Side-chain swaps in a minibinder against 6-carboxy-5,6,7,8-tetrahydropterin synthase

A loop histidine, whose ring can both pack against side chains and form hydrogen bonds, marks the site examined here on bacterial 6-carboxy-5,6,7,8-tetrahydropterin synthase. A 72-residue minibinder faces this site with three strands.

Target sequence: MYEVTIIKSFSAAHLLTEIGGKCEELHGHNFKVEVTVGADTLTEEGILIDFRLVKKWLKEILDEMDHQHLNDLPFFAGKNPSSENIAYHVYSAMQARAKTSGVAVIRVKVWESESAAVSYSDER

Starting binder sequence: GEPRYPSVFFIDLPGAEPQPFAARTLDEIERAVDEAERLKRSGELARLRVIDASSERPERYERLRARIAALQ

Co-folded model of the target and the binder:
Amino acid sequence: MYEVTIIKSFSAAHLLTEIGGKCEELHGHNFKVEVTVGADTLTEEGILIDFRLVKKWLKEILDEMDHQHLNDLPFFAGKNPSSENIAYHVYSAMQARAKTSGVAVIRVKVWESESAAVSYSDER
Amino acid sequence: GEPRYPSVFFIDLPGAEPQPFAARTLDEIERAVDEAERLKRSGELARLRVIDASSERPERYERLRARIAALQ
Repeated sequence: MYEVTIIKSFSAAHLLTEIGGKCEELHGHNFKVEVTVGADTLTEEGILIDFRLVKKWLKEILDEMDHQHLNDLPFFAGKNPSSENIAYHVYSAMQARAKTSGVAVIRVKVWESESAAVSYSDER
Repeated sequence: GEPRYPSVFFIDLPGAEPQPFAARTLDEIERAVDEAERLKRSGELARLRVIDASSERPERYERLRARIAALQ
């Protein structure tokens, strides 16, 4: 299997309810997002997929969250906009785009800081 | 010193990665607004975005919000 990995960041504000402590106060982060897509075959040109296309998809998804209050966004309605739910949202939105391009989304990683990341993937 | 005016400031500089920060008291908000105004006068303010969750609106707060609006 061949894999392509694209990294982009966005900056947003959120709060997390029912966790207690300072997390319930509005705060901001730079979020780094790493998306890996894959397939077993290459195109006739010998590439998995154009990096520019995958970058475009990820940019479109992240632009909807960038500089926003995440708790107000409809795709987080009824749930905390945690790194876990951000990873799931990005995975789902990327998968919808990848379905018609001959690649599958393998995993999404979200760093809320330099030292901690959440990863989401479908079952193997 | 209890935080009563929760907000997050995005004071973006040209070519720099955003560095959002919380401001939670009127003094902290005023310092952030002072800095944003200084950057605007020097031509270094690329974008200002302020996310505000305050439920209290004293006159000093409203004056700070008016200054923020003038920068956007």

The histidine is target H67, initially met by binder F10 and D12 on strand 1 and R47 and R49 on strand 3. Binder strand 2 lies along target G28 to N30, and binder R24 reaches target E25 from a loop. All structures and effects described here are predictions from models, and none has been checked by experiment. Each design carries swaps in the binder and is compared with the reference, the best design up to that point.

(1) The V8A/F10Y/R47F change greatly decreases the binder's predicted affinity for the target. In the reference, binder V8 rests on target A13, L26 and H27, binder F10 on target S11, A12 and H67, and binder R47 on H67. The variant cannot be placed reliably, so its contacts are unknown. Shrinking the valine or adding a hydroxyl to the packed ring may spoil the fit of strand 1.

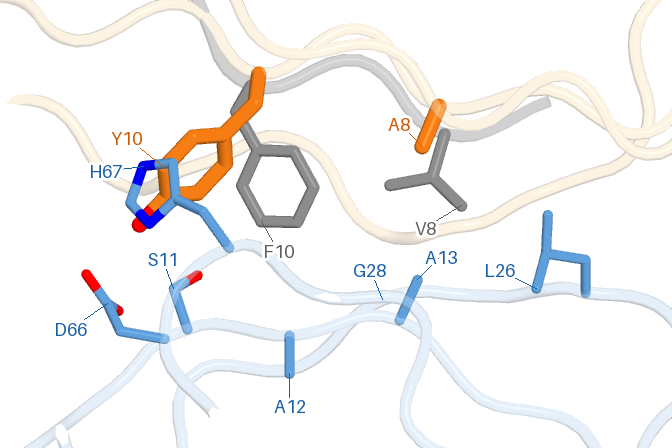
Binder F10Y and V8A, laid onto the reference pose near target S11, A13, L26 and H67, with old side chains gray, new ones orange and target residues blue. Only one of the repeated predictions is pictured each time, with dashes for its possible hydrogen bonds; the text goes by what most predictions agree on, which may be fewer bonds.

(2) The complex bearing Q19L/R47D is predicted to be looser than the reference. Binder Q19, on strand 2, only grazes target N30, and leucine makes no lasting contact. On strand 3, the short aspartate gives up the arginine's packing against target H67. That is the more visible loss, although neither swap is tested alone.

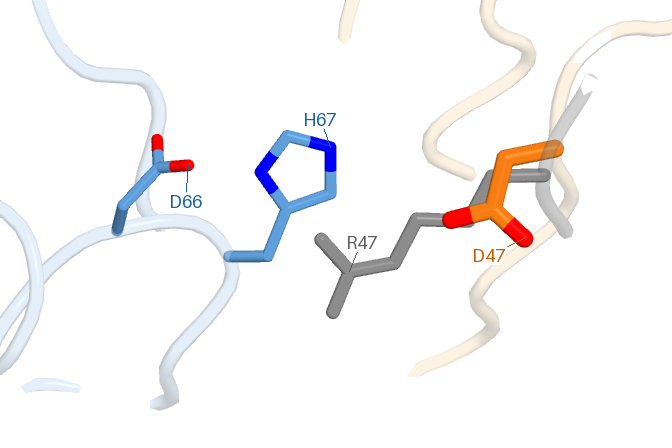
Binder R47D beside target D66 and H67.

(3) Q19M/R24D is expected to render the binder less potent at binding the target. Binder R24 forms a salt bridge with target E25 and a hydrogen bond to the backbone of target L26. Aspartate loses both and puts a negative charge near E25, which plausibly repels it. Methionine at binder position 19 makes no stable contact.

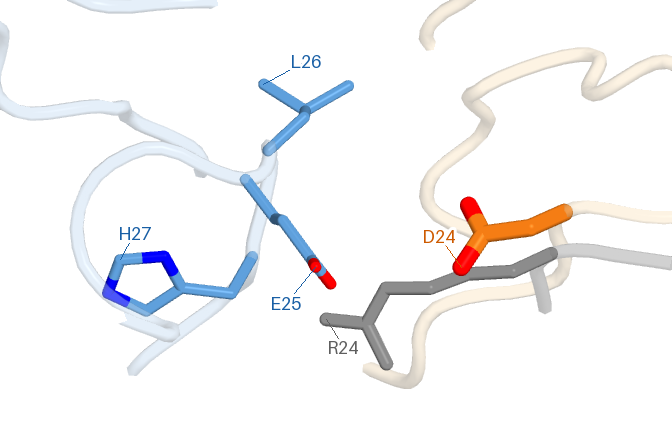
Binder R24D with target E25, L26 and H27.

(4) Against the reference, P18V/P20V wins on predicted binding by a wide margin. On strand 2, binder V18 keeps the backbone hydrogen bond to target N30 and shifts its packing from target S11 to H67, while binder V20 keeps target G28 but leaves H29. Binder F10 now reaches target A13 and binder A22 reaches target H27, though binder R24 loses its bond to target L26. Valine suits an extended backbone better than proline, so the pair may let the strand settle against the site. This design becomes the reference.

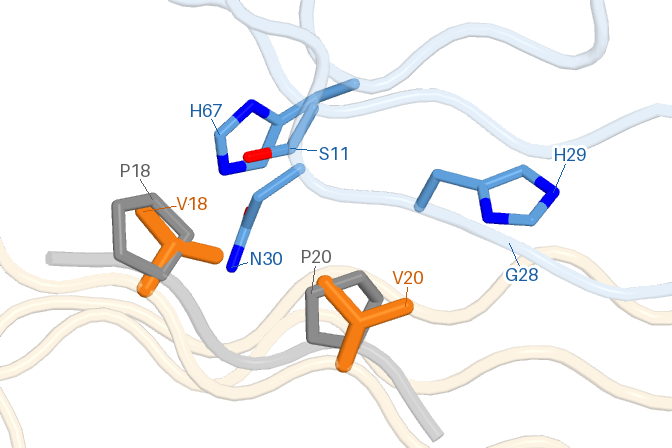
Binder P18V and P20V with target S11, G28, H29, N30 and H67.

(5) With V18G/V20I/A22D in place, computed binding falls. Binder G18 loses the backbone bond to target N30 and the packing on target H67. Further along strand 2, binder I20 spreads over target G28, H29 and N30, and binder D22 adds a hydrogen bond to the G28 backbone. Binder E17 also engages N30. The gains do not compensate, perhaps because flexible glycine loosens the strand.

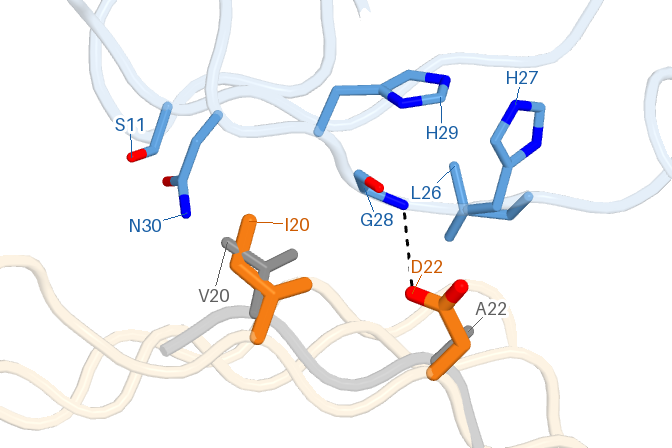
Binder V20I and A22D with target H27, G28, H29 and N30.

(6) With S7Y/I51A, the modelled association seems to deteriorate sharply. Binder I51, on strand 3, lies against target H69, whereas alanine only brushes target A13, L26 and H69. On strand 1, binder Y7 loses the serine's faint contact with target L26. Hydrogen bonds are both gained and lost elsewhere, but removal of nonpolar bulk at position 51 is a plausible cause.

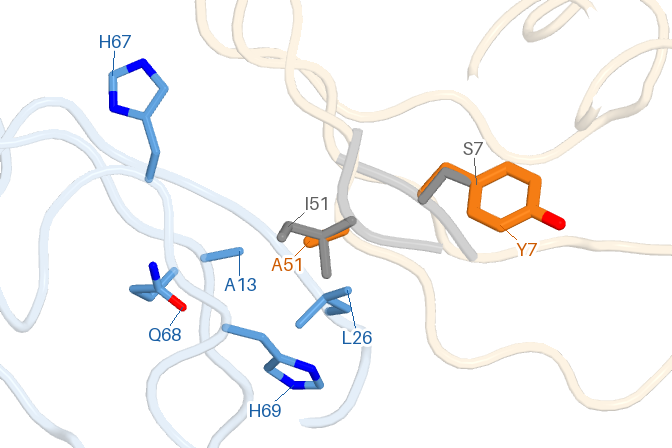
Binder I51A and S7Y with target A13, L26, Q68 and H69.

(7) The F10L/V18I/V20A change strongly lowers predicted affinity. In the reference, binder F10 spans target S11 to A13 and H67, binder V18 meets target N30 and H67, and binder V20 covers target G28. No dependable bound arrangement emerges for the variant. Trimming side chains on strands 1 and 2 together may leave too little surface to seat the binder.

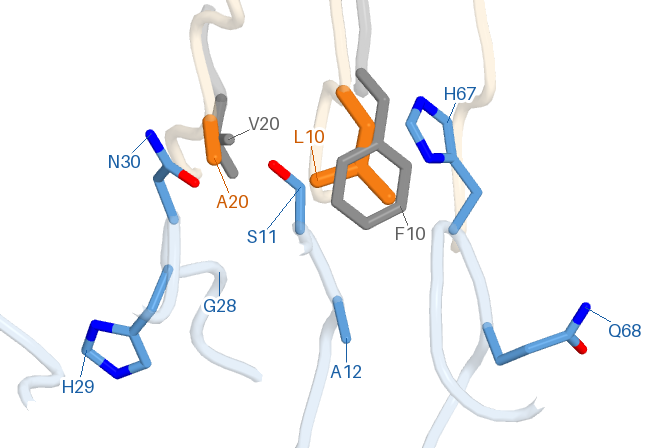
Binder F10L and V20A with target S11, A12, G28, H29 and H67.

(8) The complex bearing A22S/R24S/R49T is predicted to be tighter than the reference. Binder S22, on strand 2, stays against target H27 and adds a hydrogen bond to the backbone of target G28. Binder S24 gives up the salt bridge to target E25, and binder T49 still touches target H67 but no longer bonds to its backbone. New packing joins binder V8 to target G28, binder V20 to target H29 and binder A53 to target L26. Replacing the long arginines may allow a closer fit, though no single swap can be credited. All three are carried forward in the new reference.

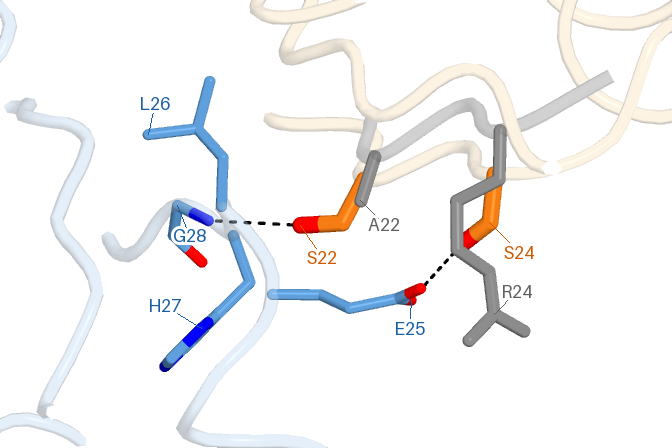
Binder A22S and R24S with target E25, L26, H27 and G28.

(9) V20F/I51Y/D52N renders the binder much less potent in predicted binding. Binder F20 extends to target N30, and binder Y51 adds packing and a backbone hydrogen bond at target H67, while its neighbor N52 holds no contact. However, binder V18 loses its backbone bond to N30, and binder S22 lifts off target H27. The larger rings may gain their contacts by displacing strand 2.

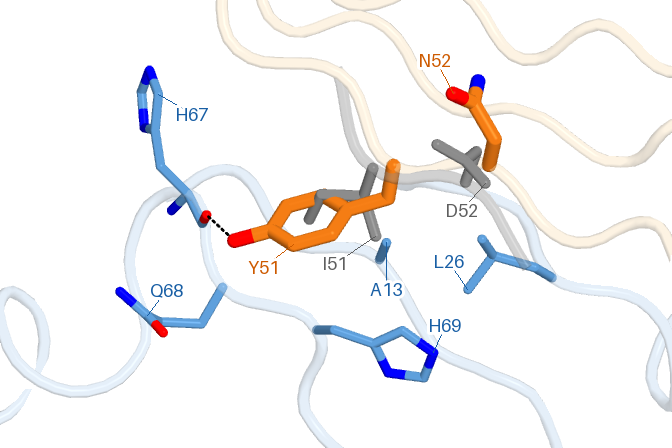
Binder I51Y and D52N with target L26, H67, Q68 and H69.

(10) Against the reference, F10L/S22L/E35L is expected to lose on binding. Binder L10 retains target H67 but no longer covers target S11 to A13, suggesting that leucine lacks the ring's reach. Binder L22 loses the serine's hold on target H27 and G28 and merely skims L26. Binder position 35, in helix 1, has no stable target contact with either side chain.

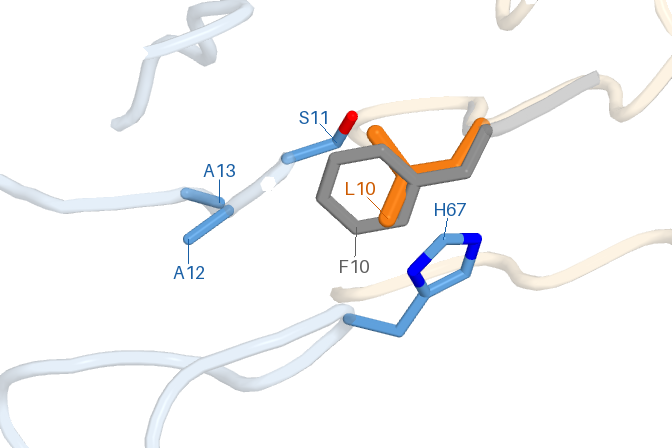
Binder F10L with target S11, A12, A13 and H67.

(11) With S22L/I51L/D52L in place, predicted binding falls steeply. Binder L22 stays on target H27 but lacks a hydroxyl, and the bond to target G28 disappears. On strand 3, binder L51 keeps target H69 but loses Q68, and binder L52 loses a marginal contact with target L26. Isoleucine and leucine are the same size, so branching may matter at position 51, although the other swaps could contribute.

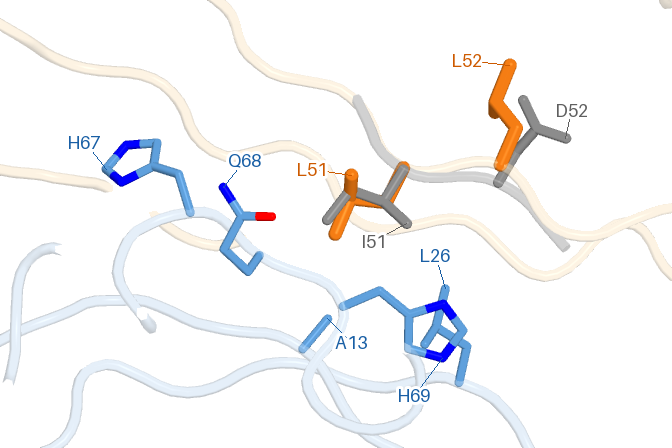
Binder I51L and D52L with target A13, L26, Q68 and H69.

(12) With S22R/R47H/I51S, the computed association seems to weaken greatly. Binder R22 trades the hydrogen bond to target G28 for a salt bridge with target E25, but also approaches the positive charge of target K22, which may offset the gain. Binder S51 loses the isoleucine's firm packing on target Q68 and H69, probably because it is too small. Binder H47 gives up only a light touch on target H67.

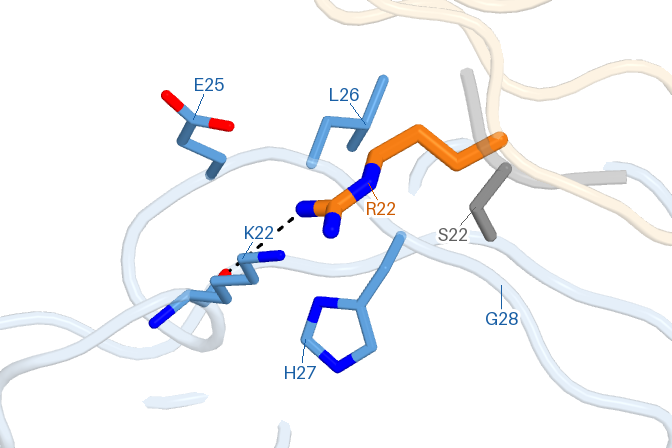
Binder S22R with target K22, E25, H27 and G28.

(13) The V18F/A53S change markedly reduces expected affinity. Binder F18 leans on target N30 but loses both the backbone bond to it and the contact with target H67, while binder V20 slips off target H29. In the loop after strand 3, binder S53 loses the alanine's packing on target L26. The bulky ring may push strand 2 out of alignment, and serine may suit the nonpolar L26 poorly.

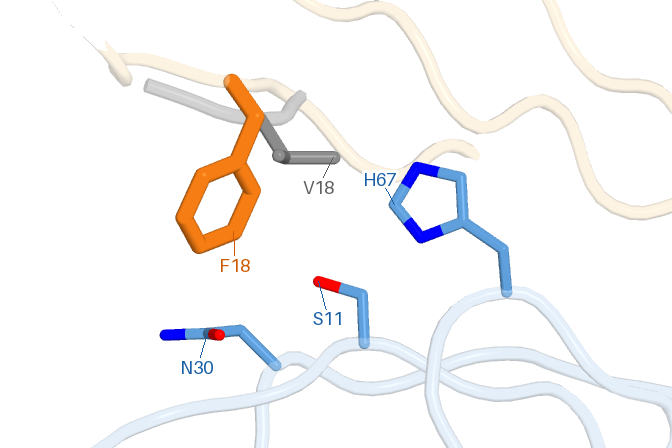
Binder V18F with target S11, N30 and H67.

(14) The complex bearing R38E/A53K/E62L is predicted to be about as tight as the reference. Binder K53 leaves target L26 to lie against target H69 and form a salt bridge with target D72, while binder P6 takes up L26. These exchanges may balance. Binder positions 38 and 62, in the helices, make no lasting target contact before or after. The swaps are not carried forward.

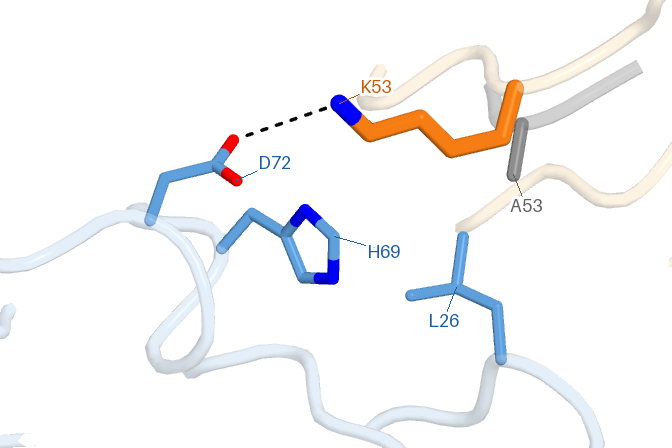
Binder A53K with target L26, H69 and D72.

(15) R4M/V8W/S22Y is predicted to leave the binder far less potent at binding. In the reference, binder loop residue R4 forms a salt bridge with target E25, binder V8 nestles among target A13, L26, H27 and G28, and binder S22 bonds to G28. The variant's placement is too uncertain to assign contacts. Two large aromatics may crowd a region fitted by small side chains, and methionine cannot replace the charge.

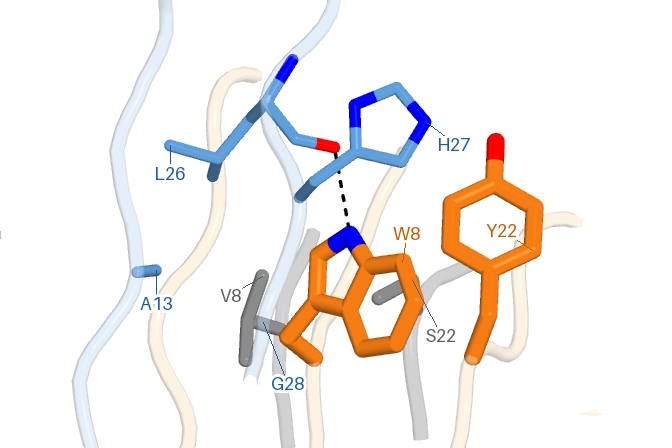
Binder V8W and S22Y with target A13, L26, H27 and G28.

(16) Against the reference, R4Q/D12G/I51A loses heavily on modelled binding. Binder Q4 drops the salt bridge to target E25, and binder G12 drops the hydrogen bond to target H67. Binder A51 exchanges packing on target Q68 and H69 for the same glancing contacts seen in design 6. Each swap removes an interaction, so their shares of the loss cannot be separated.

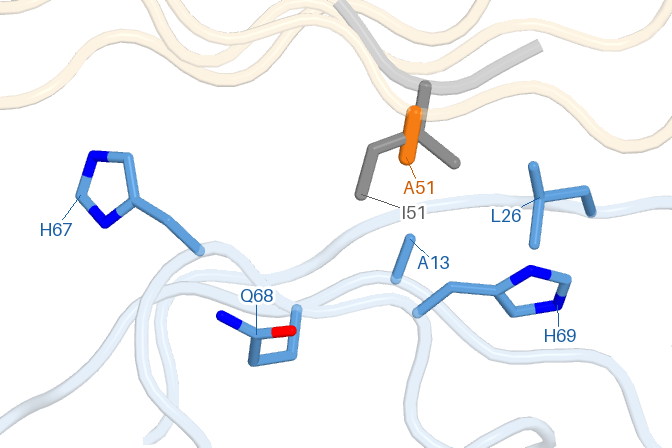
Binder I51A with target A13, L26, H67, Q68 and H69.

(17) With V8P/F10Y/V18L in place, expected binding drops sharply. The replaced binder residues together cover target S11 to A13, L26 to G28, N30 and H67, and the variant finds no well-defined position on the target. Proline lacks a backbone amide hydrogen and may distort strand 1. Design 1 also carries F10Y and fares similarly, but both alter position 8, so the tyrosine's own effect is unresolved.

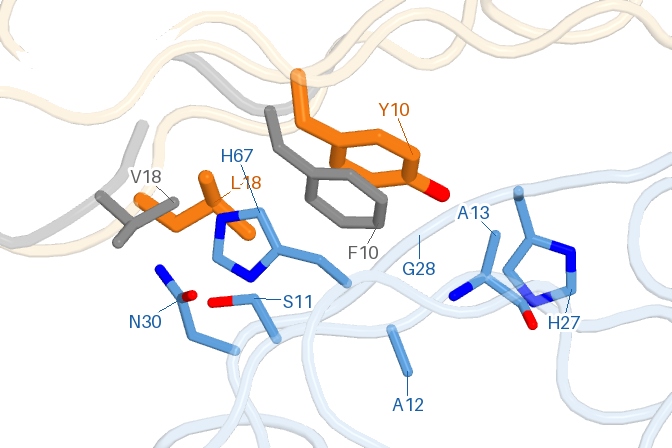
Binder F10Y and V18L, laid onto the reference pose near target S11, A12, A13, N30 and H67.

(18) With F10M/S22K/D52T, the predicted association seems to deteriorate substantially. Binder M10 touches the same target residues as phenylalanine, and binder T52 still only grazes target L26. Binder K22 gains a salt bridge with target E25 but abandons H27 and G28, and binder V18 parts from target H67. As in design 12, pairing with E25 may be a poor substitute for the serine's bond. Methionine may also pack less firmly than a ring, though the contacts do not show this.

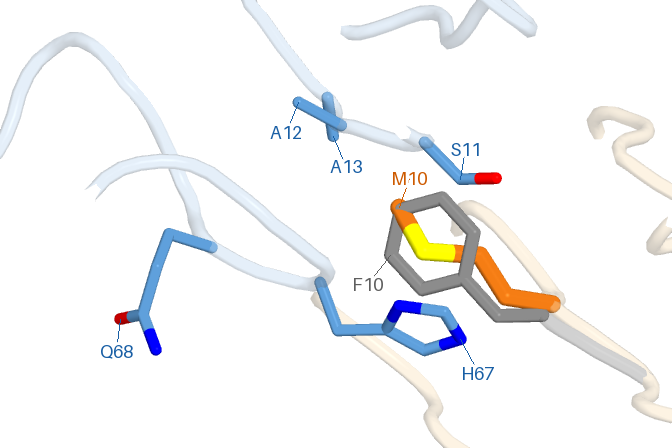
Binder F10M with target S11, A12, A13, H67 and Q68.

The best design overall is design 8, which carries P18V/P20V/A22S/R24S/R49T relative to the start. It is predicted to bind far better than the starting binder, and its interface is modelled with confidence.

Final binder sequence: GEPRYPSVFFIDLPGAEVQVFSASTLDEIERAVDEAERLKRSGELARLTVIDASSERPERYERLRARIAALQ

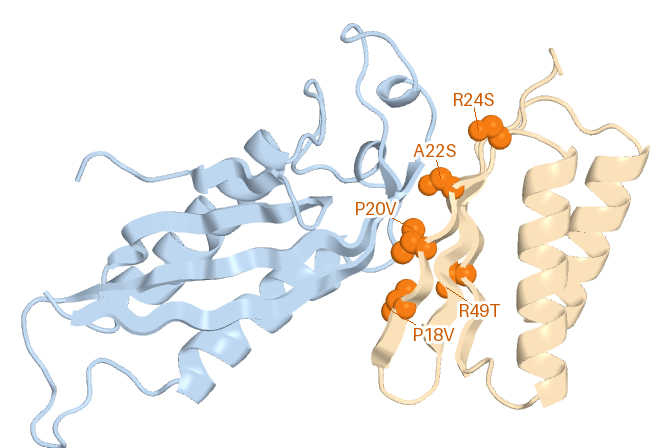
The whole final complex, with the target pale blue, the binder pale orange and side chains that differ from the start as orange spheres.

The predictions favor a closely fitted, largely nonpolar strand surface, although each positional preference is inferred from combined swaps. Binder V8 suits the patch formed by target A13 and L26 to G28, and binder F10 links target S11 to A13 with H67. Valines at binder positions 18 and 20 follow target G28 to N30 and preserve the backbone bond to N30, while binder I51 covers target Q68 and H69. The favored polar contacts join binder S22 to the target G28 backbone, binder D12 to target H67 and binder R4 to target E25. Short side chains suffice at binder positions 24 and 49, and position 53 appears to accept alanine or lysine.

The predictions disfavor proline in the contacting strands, glycine at binder position 18, aromatics at 8, 18 or 20, long side chains at 22, and smaller, larger or differently branched replacements for I51. They also argue against an acidic side chain beside target E25, and against extra contacts gained at the expense of the hydrogen bonds along strand 2.